# Recognition of proteasome assembly chaperone 4 by a helical minibinder

The surface covered by the binder was built mainly from β-strands of proteasome assembly chaperone 4, a protein from Glomeromycetes fungi. It presented aromatic and aliphatic side chains, bordered by polar residues and by loops bearing charged groups.

Target sequence: MPSEPTTPLCKVYNSTHLFINQKVLFQITTFEDSAFIWVGVAENEVLGNLAVAMPPISSRNNNNNIKASATTILTKDLTETSKQFGQKLATKFKKQFFVSFNLPSNADQMMFSFAEKKVISMINEIWIP

Starting binder, 93 residues: SKLSRLQLQALLAIVIALAAIASGGEPIDIDADALIDKVRTKEEFEDAVVEVLKKLSDEVIRRLSERPIFRSAAELLKENGIDFEELIRRAQS

In silico complex, binder last:
Amino acid sequence: MPSEPTTPLCKVYNSTHLFINQKVLFQITTFEDSAFIWVGVAENEVLGNLAVAMPPISSRNNNNNIKASATTILTKDLTETSKQFGQKLATKFKKQFFVSFNLPSNADQMMFSFAEKKVISMINEIWIP
Amino acid sequence: SKLSRLQLQALLAIVIALAAIASGGEPIDIDADALIDKVRTKEEFEDAVVEVLKKLSDEVIRRLSERPIFRSAAELLKENGIDFEELIRRAQS
Repeated sequence: MPSEPTTPLCKVYNSTHLFINQKVLFQITTFEDSAFIWVGVAENEVLGNLAVAMPPISSRNNNNNIKASATTILTKDLTETSKQFGQKLATKFKKQFFVSFNLPSNADQMMFSFAEKKVISMINEIWIP
Repeated sequence: SKLSRLQLQALLAIVIALAAIASGGEPIDIDADALIDKVRTKEEFEDAVVEVLKKLSDEVIRRLSERPIFRSAAELLKENGIDFEELIRRAQS
């Protein structure tokens, strides 16, 4: 009876990108079938909230099994950005994501879009099909 | 308040991610997905955290404790009834 688990490699990917005059920090930690995504800004590296997104469930071919489910696990405010982004990632990549998305409260939609695009770009480089 | 299974699993993923960061990106000998999947209770979560911490040298644990993001995570855990410093003590004893 086999009893030895696969020993997965936990890998950390970091990048820093400027949005106008704001340094945005990205940390992705990959596991075998999931990833932890942290996004923050320089000089305020906090873990302000946490959401989890589960990959879409594929059942009988007649079902529209399309969007991942996501839920806010912990938050220090009422933002939904970690949940919304987690749902997008799990839907697109068909994996579980733990997302902590920590842009300033005054961040506009362009800053959010910038950060989301950078995360997706990093994931595409990590999980080349 | 009482943490759900999903919340416990997410918090464990955070602990594993922070441990990997503190290890400088070096591999940690842990099947993270399997460990996360089996957690159902606060006690199983705490045991899993201790298992993760035991894979780390005292130096890596020190580096983990010095990071601002670790302090933020420890505060989140404490707000949910989990004393991360106690788990470190268990791992090192």

Helix 1 of the binder lay across the strands, helix 2 met the target loop spanning F31 to D33, and helix 5 covered the region around target W38, L47 and K76. Every structure and binding outcome described here came from computation, with no experimental measurement. Each step applied a substitution to the best design so far and was compared with that design.

## Q7E

Binder Q7, in helix 1, rested against target I73 and formed a hydrogen bond to its backbone. With glutamate in its place, predicted affinity was essentially unchanged, and Q7 was retained. E7 preserved the side-chain contact but lost the hydrogen bond, suggesting that this bond contributed little.

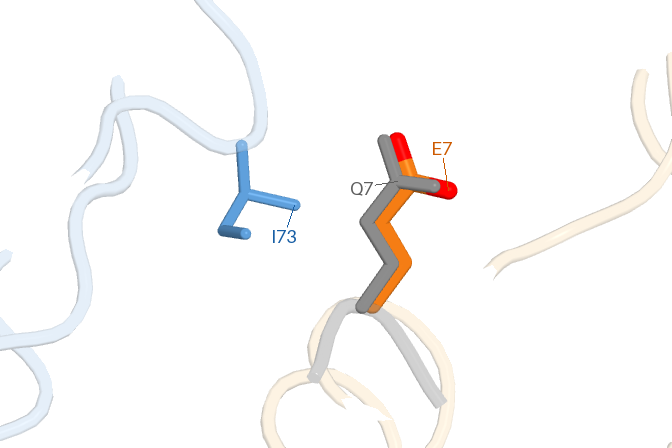
Q7E beside target I73, with the old side chain gray, the new one orange and target residues blue, as in all close-ups. Only one of the repeated predictions is pictured each time, with dashes for its possible hydrogen bonds; only those that persist from model to model count as bonds in the text.

## I21L

Farther along helix 1, I21 made a nonpolar contact with target V12. Its isomer leucine ranked about the same and was not adopted. L21 lay against target Q27 instead, while binder A13 gained contact with target F31 and binder L11 parted from target L74. These exchanges apparently balanced out.

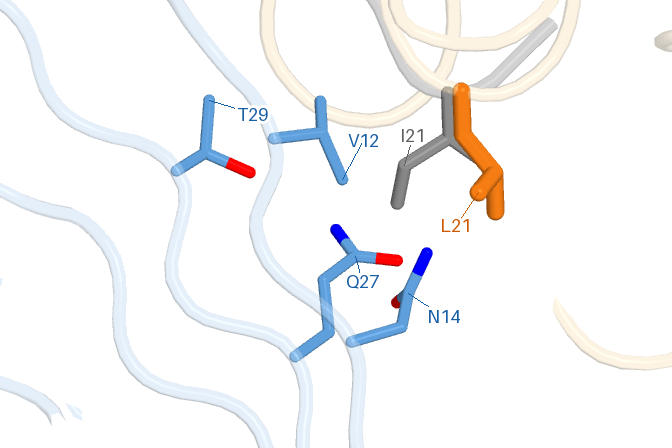
I21L with target V12, N14, Q27 and T29.

## I21N

The same isoleucine, next to target V12, was then replaced by asparagine. Predicted affinity increased greatly, and this became the best design so far.

N21 touched both V12 and Q27 of the target and formed a hydrogen bond with N14. Elsewhere, binder P68 reached target E45, and binder L11 again left L74. The site was partly polar, so an amide probably suited it by offering hydrogen bonds that neither isoleucine nor leucine could make.

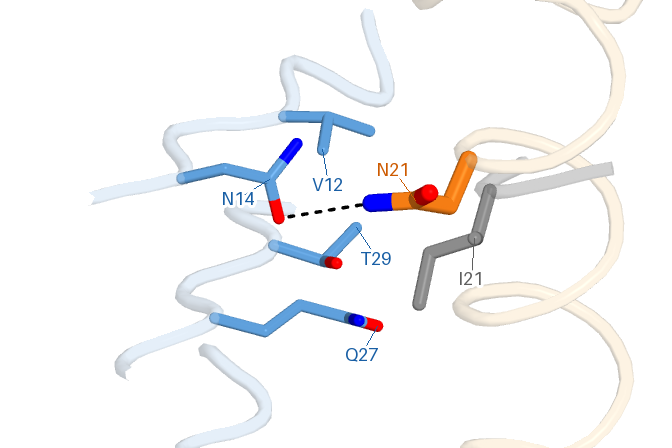
I21N with target V12, N14, Q27 and T29.

## A20Q

The neighboring binder residue, A20, only grazed target C10 and V12. Glutamine was strongly disfavored by the calculation. Q20 pressed more fully against both residues, but binder L6, near the other end of the helix, lost target T71. The longer side chain may have disturbed the seating of the helix or buried an amide without a partner.

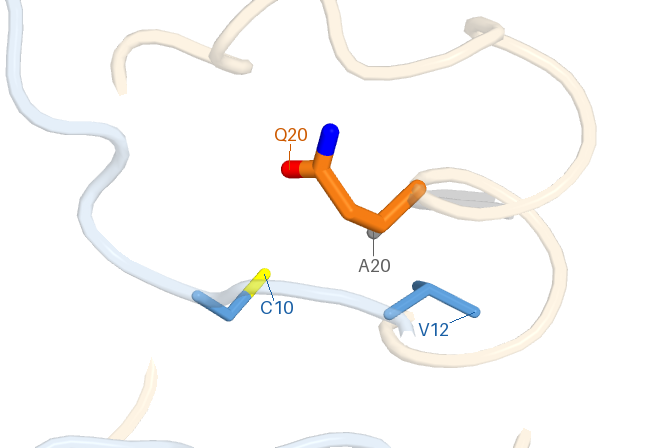
A20Q with target C10 and V12.

## S72F

In helix 5, S72 touched target L47 and formed a hydrogen bond to its backbone. The phenylalanine variant ranked far worse. F72 contacted target V46 and L47, but the hydrogen bond disappeared, as did the contact of binder P68 with target E45. A bulky ring was probably a poor substitute for a small hydroxyl so close to the target's main chain.

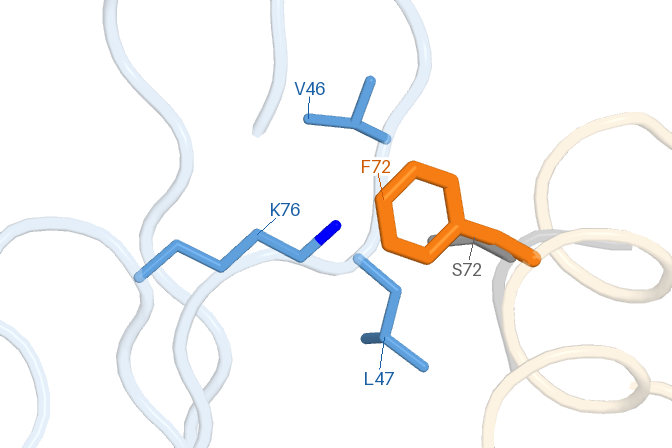
S72F with target V46, L47 and K76.

## A17I

Binder A17 pointed from helix 1 toward target T29 and F36. Isoleucine was predicted to impair binding severely. The calculation produced no reliable arrangement of the complex, so new contacts could not be assigned. One possible cause was branching at the β-carbon, which places bulk close to the backbone and is awkward in a helix.

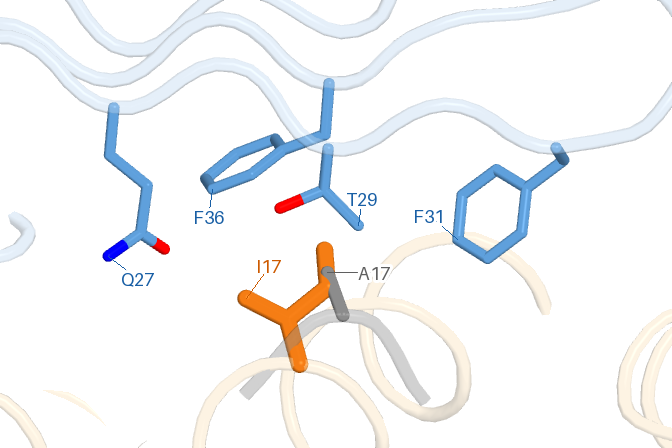
A17I with target Q27, T29, F31 and F36.

## A73Y

A73, in helix 5, made only marginal contact with target L47. Tyrosine left the ranking much as it was, and alanine stayed. Y73 lay against L47, while binder L6 lost target T71. The position evidently had room for a ring but gained no net advantage from it.

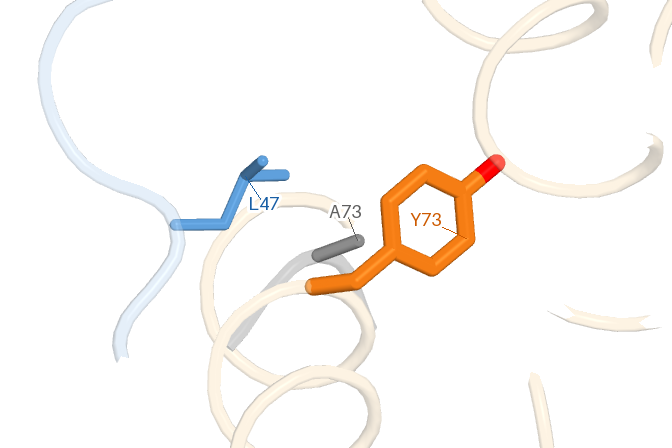
A73Y beside target L47.

## I28D

Binder I28, in the loop after helix 1, brushed target P8. On substitution with aspartate, predicted affinity decreased sharply. D28 found no persistent partner on the target, and binder L6 and P68 lost their contacts with target T71 and E45. So light an original contact hardly explained the penalty; isoleucine may also have supported the conformation of the binder's loop.

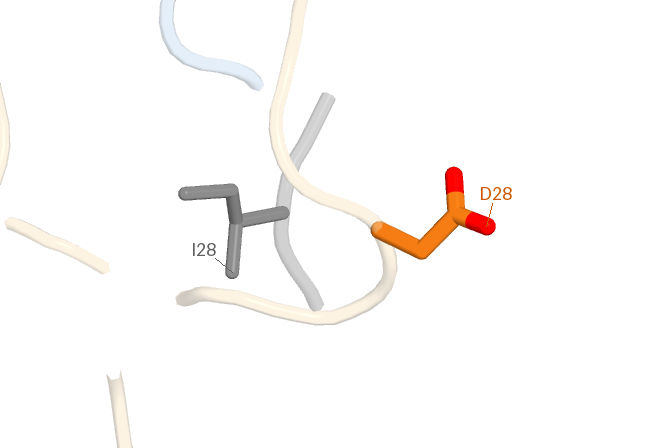
I28D, with no target residue near enough to be drawn.

## A10V

The methyl group of A10, in helix 1, lay against target F98. With valine there, the design ranked far worse. V10 reached target V52 and I73 as well as F98, yet binder L6 lost T71. The added bulk probably kept the helix from settling closely onto the strands, despite the chemical match between the nonpolar groups.

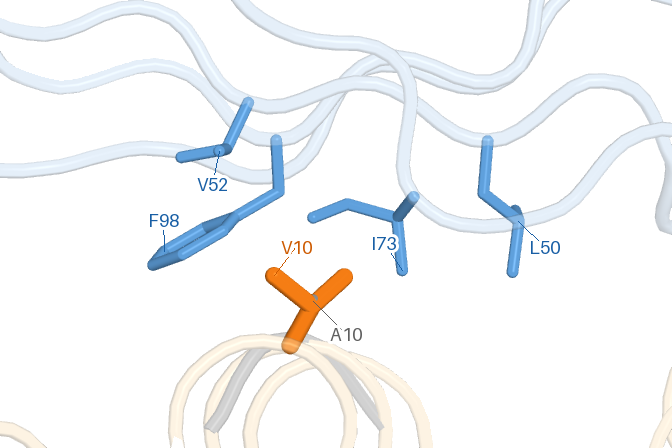
A10V with target L50, V52, I73 and F98.

## I69V

Binder I69, in helix 5, contacted target W38 and E45. Shortening it to valine was predicted to impair binding. V69 kept both partners and also touched target L47, so no lost partner accounted for the decline. The smaller side chain may have filled the space beside the tryptophan less completely.

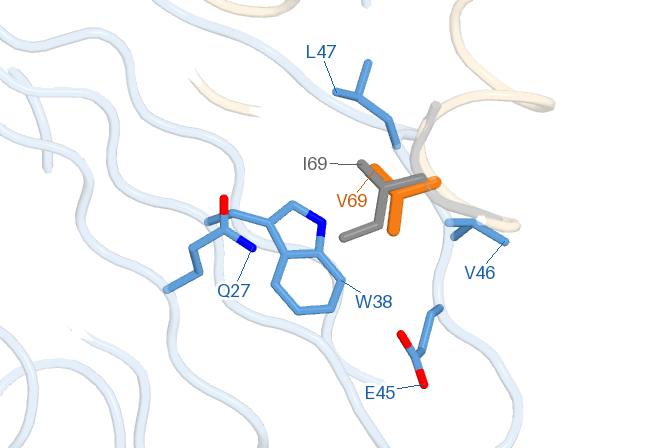
I69V with target Q27, W38, E45, V46 and L47.

## A10L

This step returned to binder A10, opposite target F98, and introduced leucine. The calculation disfavored it heavily and could not place the binder with confidence. Because leucine is well suited to helices, the result pointed to a shortage of space more than to β-branching.

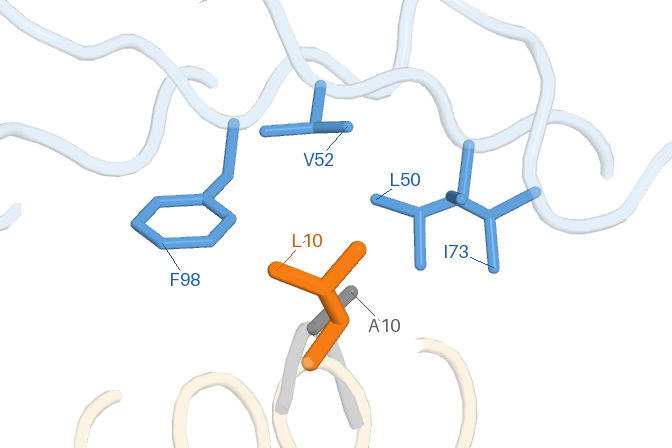
A10L with target L50, V52, I73 and F98.

## A10M

Methionine, flexible and unbranched, was next substituted for the alanine facing target F98. Predicted affinity decreased steeply. M10 touched target L50, V52, I73 and F98, but the binder shifted, separating its L6, I69 and S72 side chains from target I73, E45 and L47, respectively. Together with valine and leucine, this suggested that a larger residue here cost the fit of the wider interface.

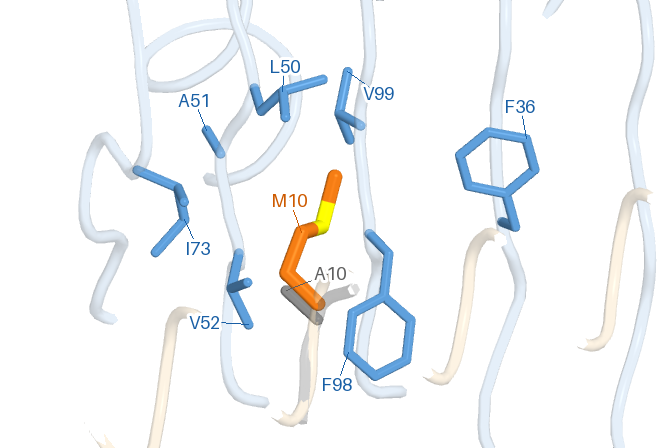
A10M with target F36, L50, A51, V52, I73, F98 and V99.

## A17V

Valine replaced binder A17 at its contact with target T29 and F36. This variant ranked far below the best design so far. V17 retained both partners, but binder N21, one turn away, lost its contact with target V12 and its hydrogen bond to N14, and binder L6 lost T71. Valine shares the β-branch of isoleucine, strengthening the inference that bulk near the backbone fitted poorly here.

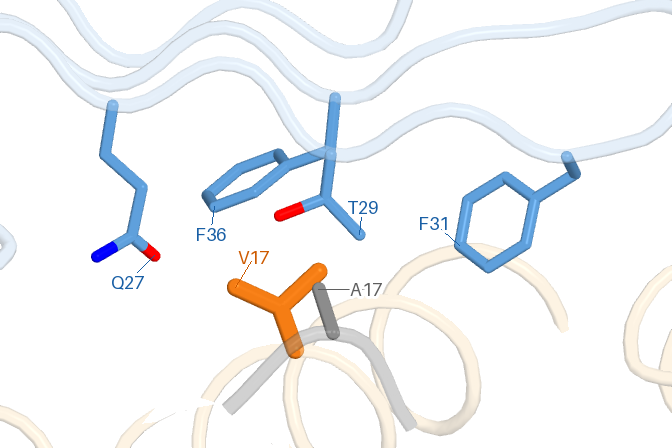
A17V with target Q27, T29, F31 and F36.

## D33Y

Binder D33, in helix 2, formed hydrogen bonds with target S34 and with the backbone of target E32 and D33, although it lay near the negative charge of that aspartate. Tyrosine was predicted to impair binding greatly. Y33 merely skimmed E32, the hydrogen bonds were gone, and contacts with target T71 and E45 lapsed elsewhere. A carboxylate can accept several hydrogen bonds from a loop at once, which apparently outweighed the charge repulsion.

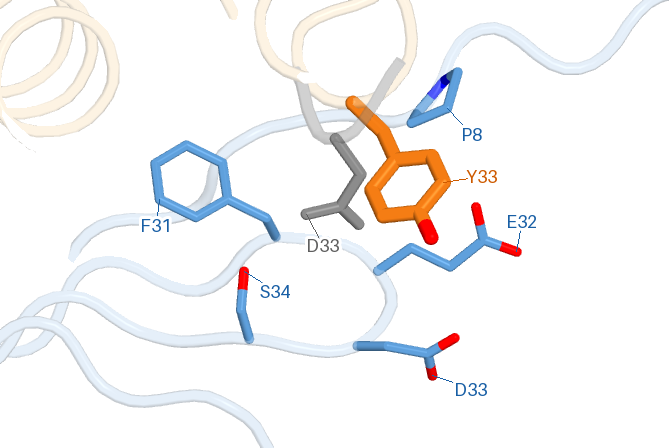
D33Y with target P8, F31, E32, D33 and S34.

## L6F

Near the start of helix 1, L6 nestled against target V52, T71 and I73. Phenylalanine was strongly disfavored by the calculation. Although larger, F6 kept only a faint contact with I73. Its flat, rigid ring probably could not follow the surface that leucine had fitted.

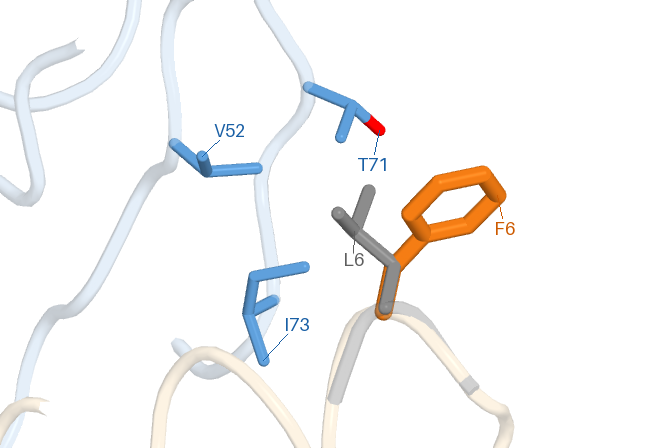
L6F with target V52, T71 and I73.

## I69A

Binder I69, against target W38 and E45, was cut back to alanine. Predicted affinity decreased by a large margin. A69 formed a main-chain hydrogen bond with E45 but no longer reached W38. The progression from isoleucine through valine to alanine suggested that nonpolar volume beside the indole ring mattered, and that the new bond could not replace it.

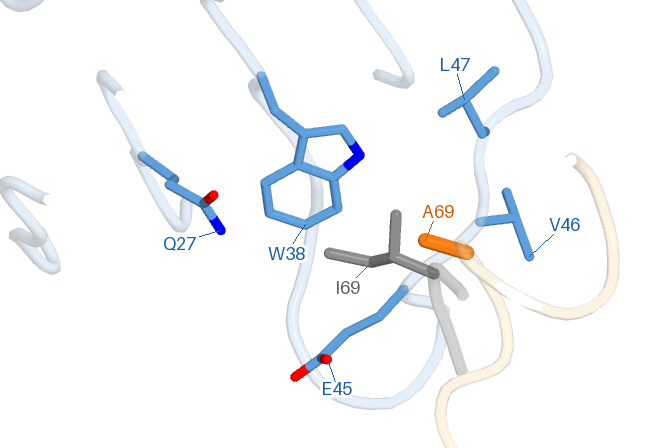
I69A with target Q27, W38, E45, V46 and L47.

## A17M

Methionine was introduced at binder A17, which still faced target T29 and F36. The design ranked better and became the best design so far, now carrying A17M/I21N.

M17 kept both partners, and binder A10, A13 and P27 gained contacts with target L50, F36 and K11, respectively. The improvement came despite loss of the hydrogen bond from binder N21 to target N14 and of the contacts from binder P68 and I69 to target E45. Unlike valine and isoleucine, methionine is slender near the backbone and favors helices, so it could plausibly add nonpolar surface without crowding.

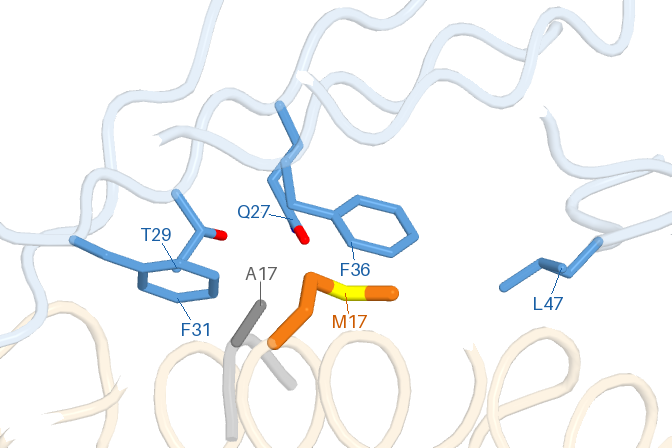
A17M with target Q27, T29, F31, F36 and L47.

## L76F

In helix 5, L76 lay against target L74. Phenylalanine had no appreciable effect on predicted affinity and was not carried forward. F76 touched both L74 and K76 of the target, suggesting that this site accepted either an aliphatic or an aromatic group.

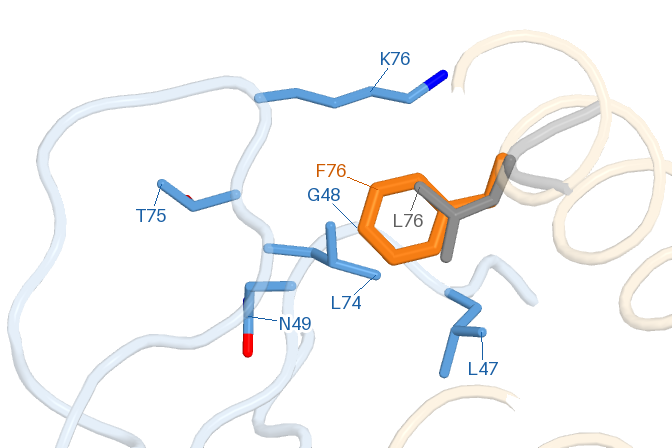
L76F with target L47, G48, N49, L74, T75 and K76.

## D47E

Binder D47, in helix 3, had no lasting contact with the target. The glutamate variant ranked about level, and aspartate was kept. E47 also stayed clear of the target, as expected for a conservative substitution away from the interface.

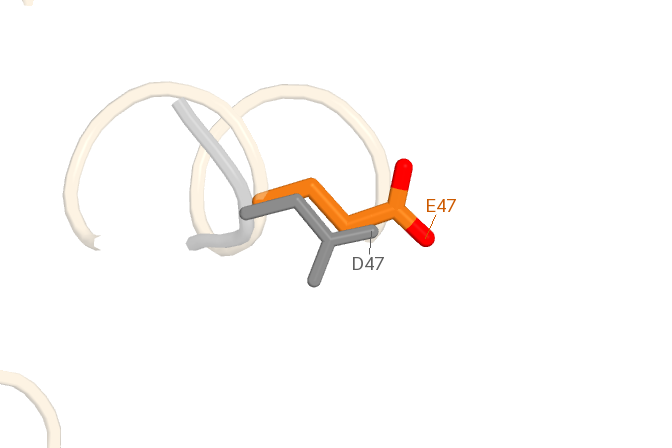
D47E, with no target residue near enough to be drawn.

## The resulting design

The best design overall carried A17M/I21N. It ranked far better than the starting binder, and its interface was predicted with confidence.

Final binder: SKLSRLQLQALLAIVIMLAANASGGEPIDIDADALIDKVRTKEEFEDAVVEVLKKLSDEVIRRLSERPIFRSAAELLKENGIDFEELIRRAQS

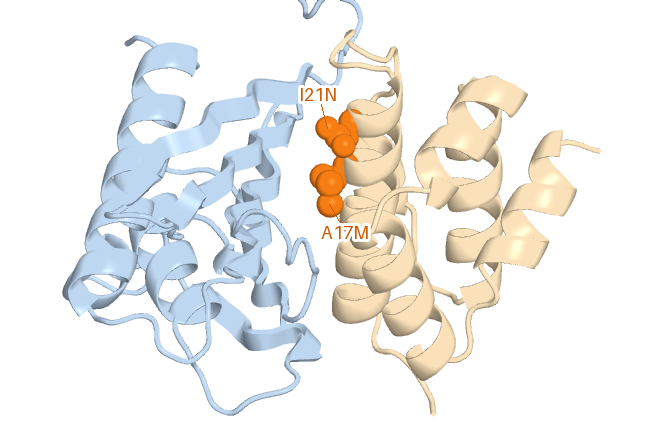
The final complex, with the target pale blue, the binder pale orange and the A17M/I21N side chains as orange spheres.

## What the target asked of a binder

Along helix 1, the predictions favored a nonpolar face matched in shape to the strands: leucine at binder position 6 against target I73, alanine at 10 against L50, I73 and F98, and methionine at 17 against T29 and F36. Binder A13, I14 and I16 completed this face but were never varied. At position 21, asparagine was preferred to an aliphatic residue. Its hydrogen-bond partner changed from target N14 to Q27 in the final model, so the polar character of the site seemed more important than one particular bond.

Beyond that helix, the predictions favored isoleucine at binder position 69 beside target W38, and short polar side chains where the target exposed its backbone: aspartate at 33 for the E32–S34 segment and serine at 72 for L47. Positions 7, 47, 73 and 76 tolerated the substitutions tried, without benefit.

The changes to avoid, by these calculations, were larger residues at binder position 10, β-branching at 17, glutamine at 20, aspartate at 28, smaller residues at 69, and aromatic rings at 6, 33 and 72. Added contact was a poor guide by itself, since several disfavored side chains touched more of the target while loosening the modelled fit elsewhere.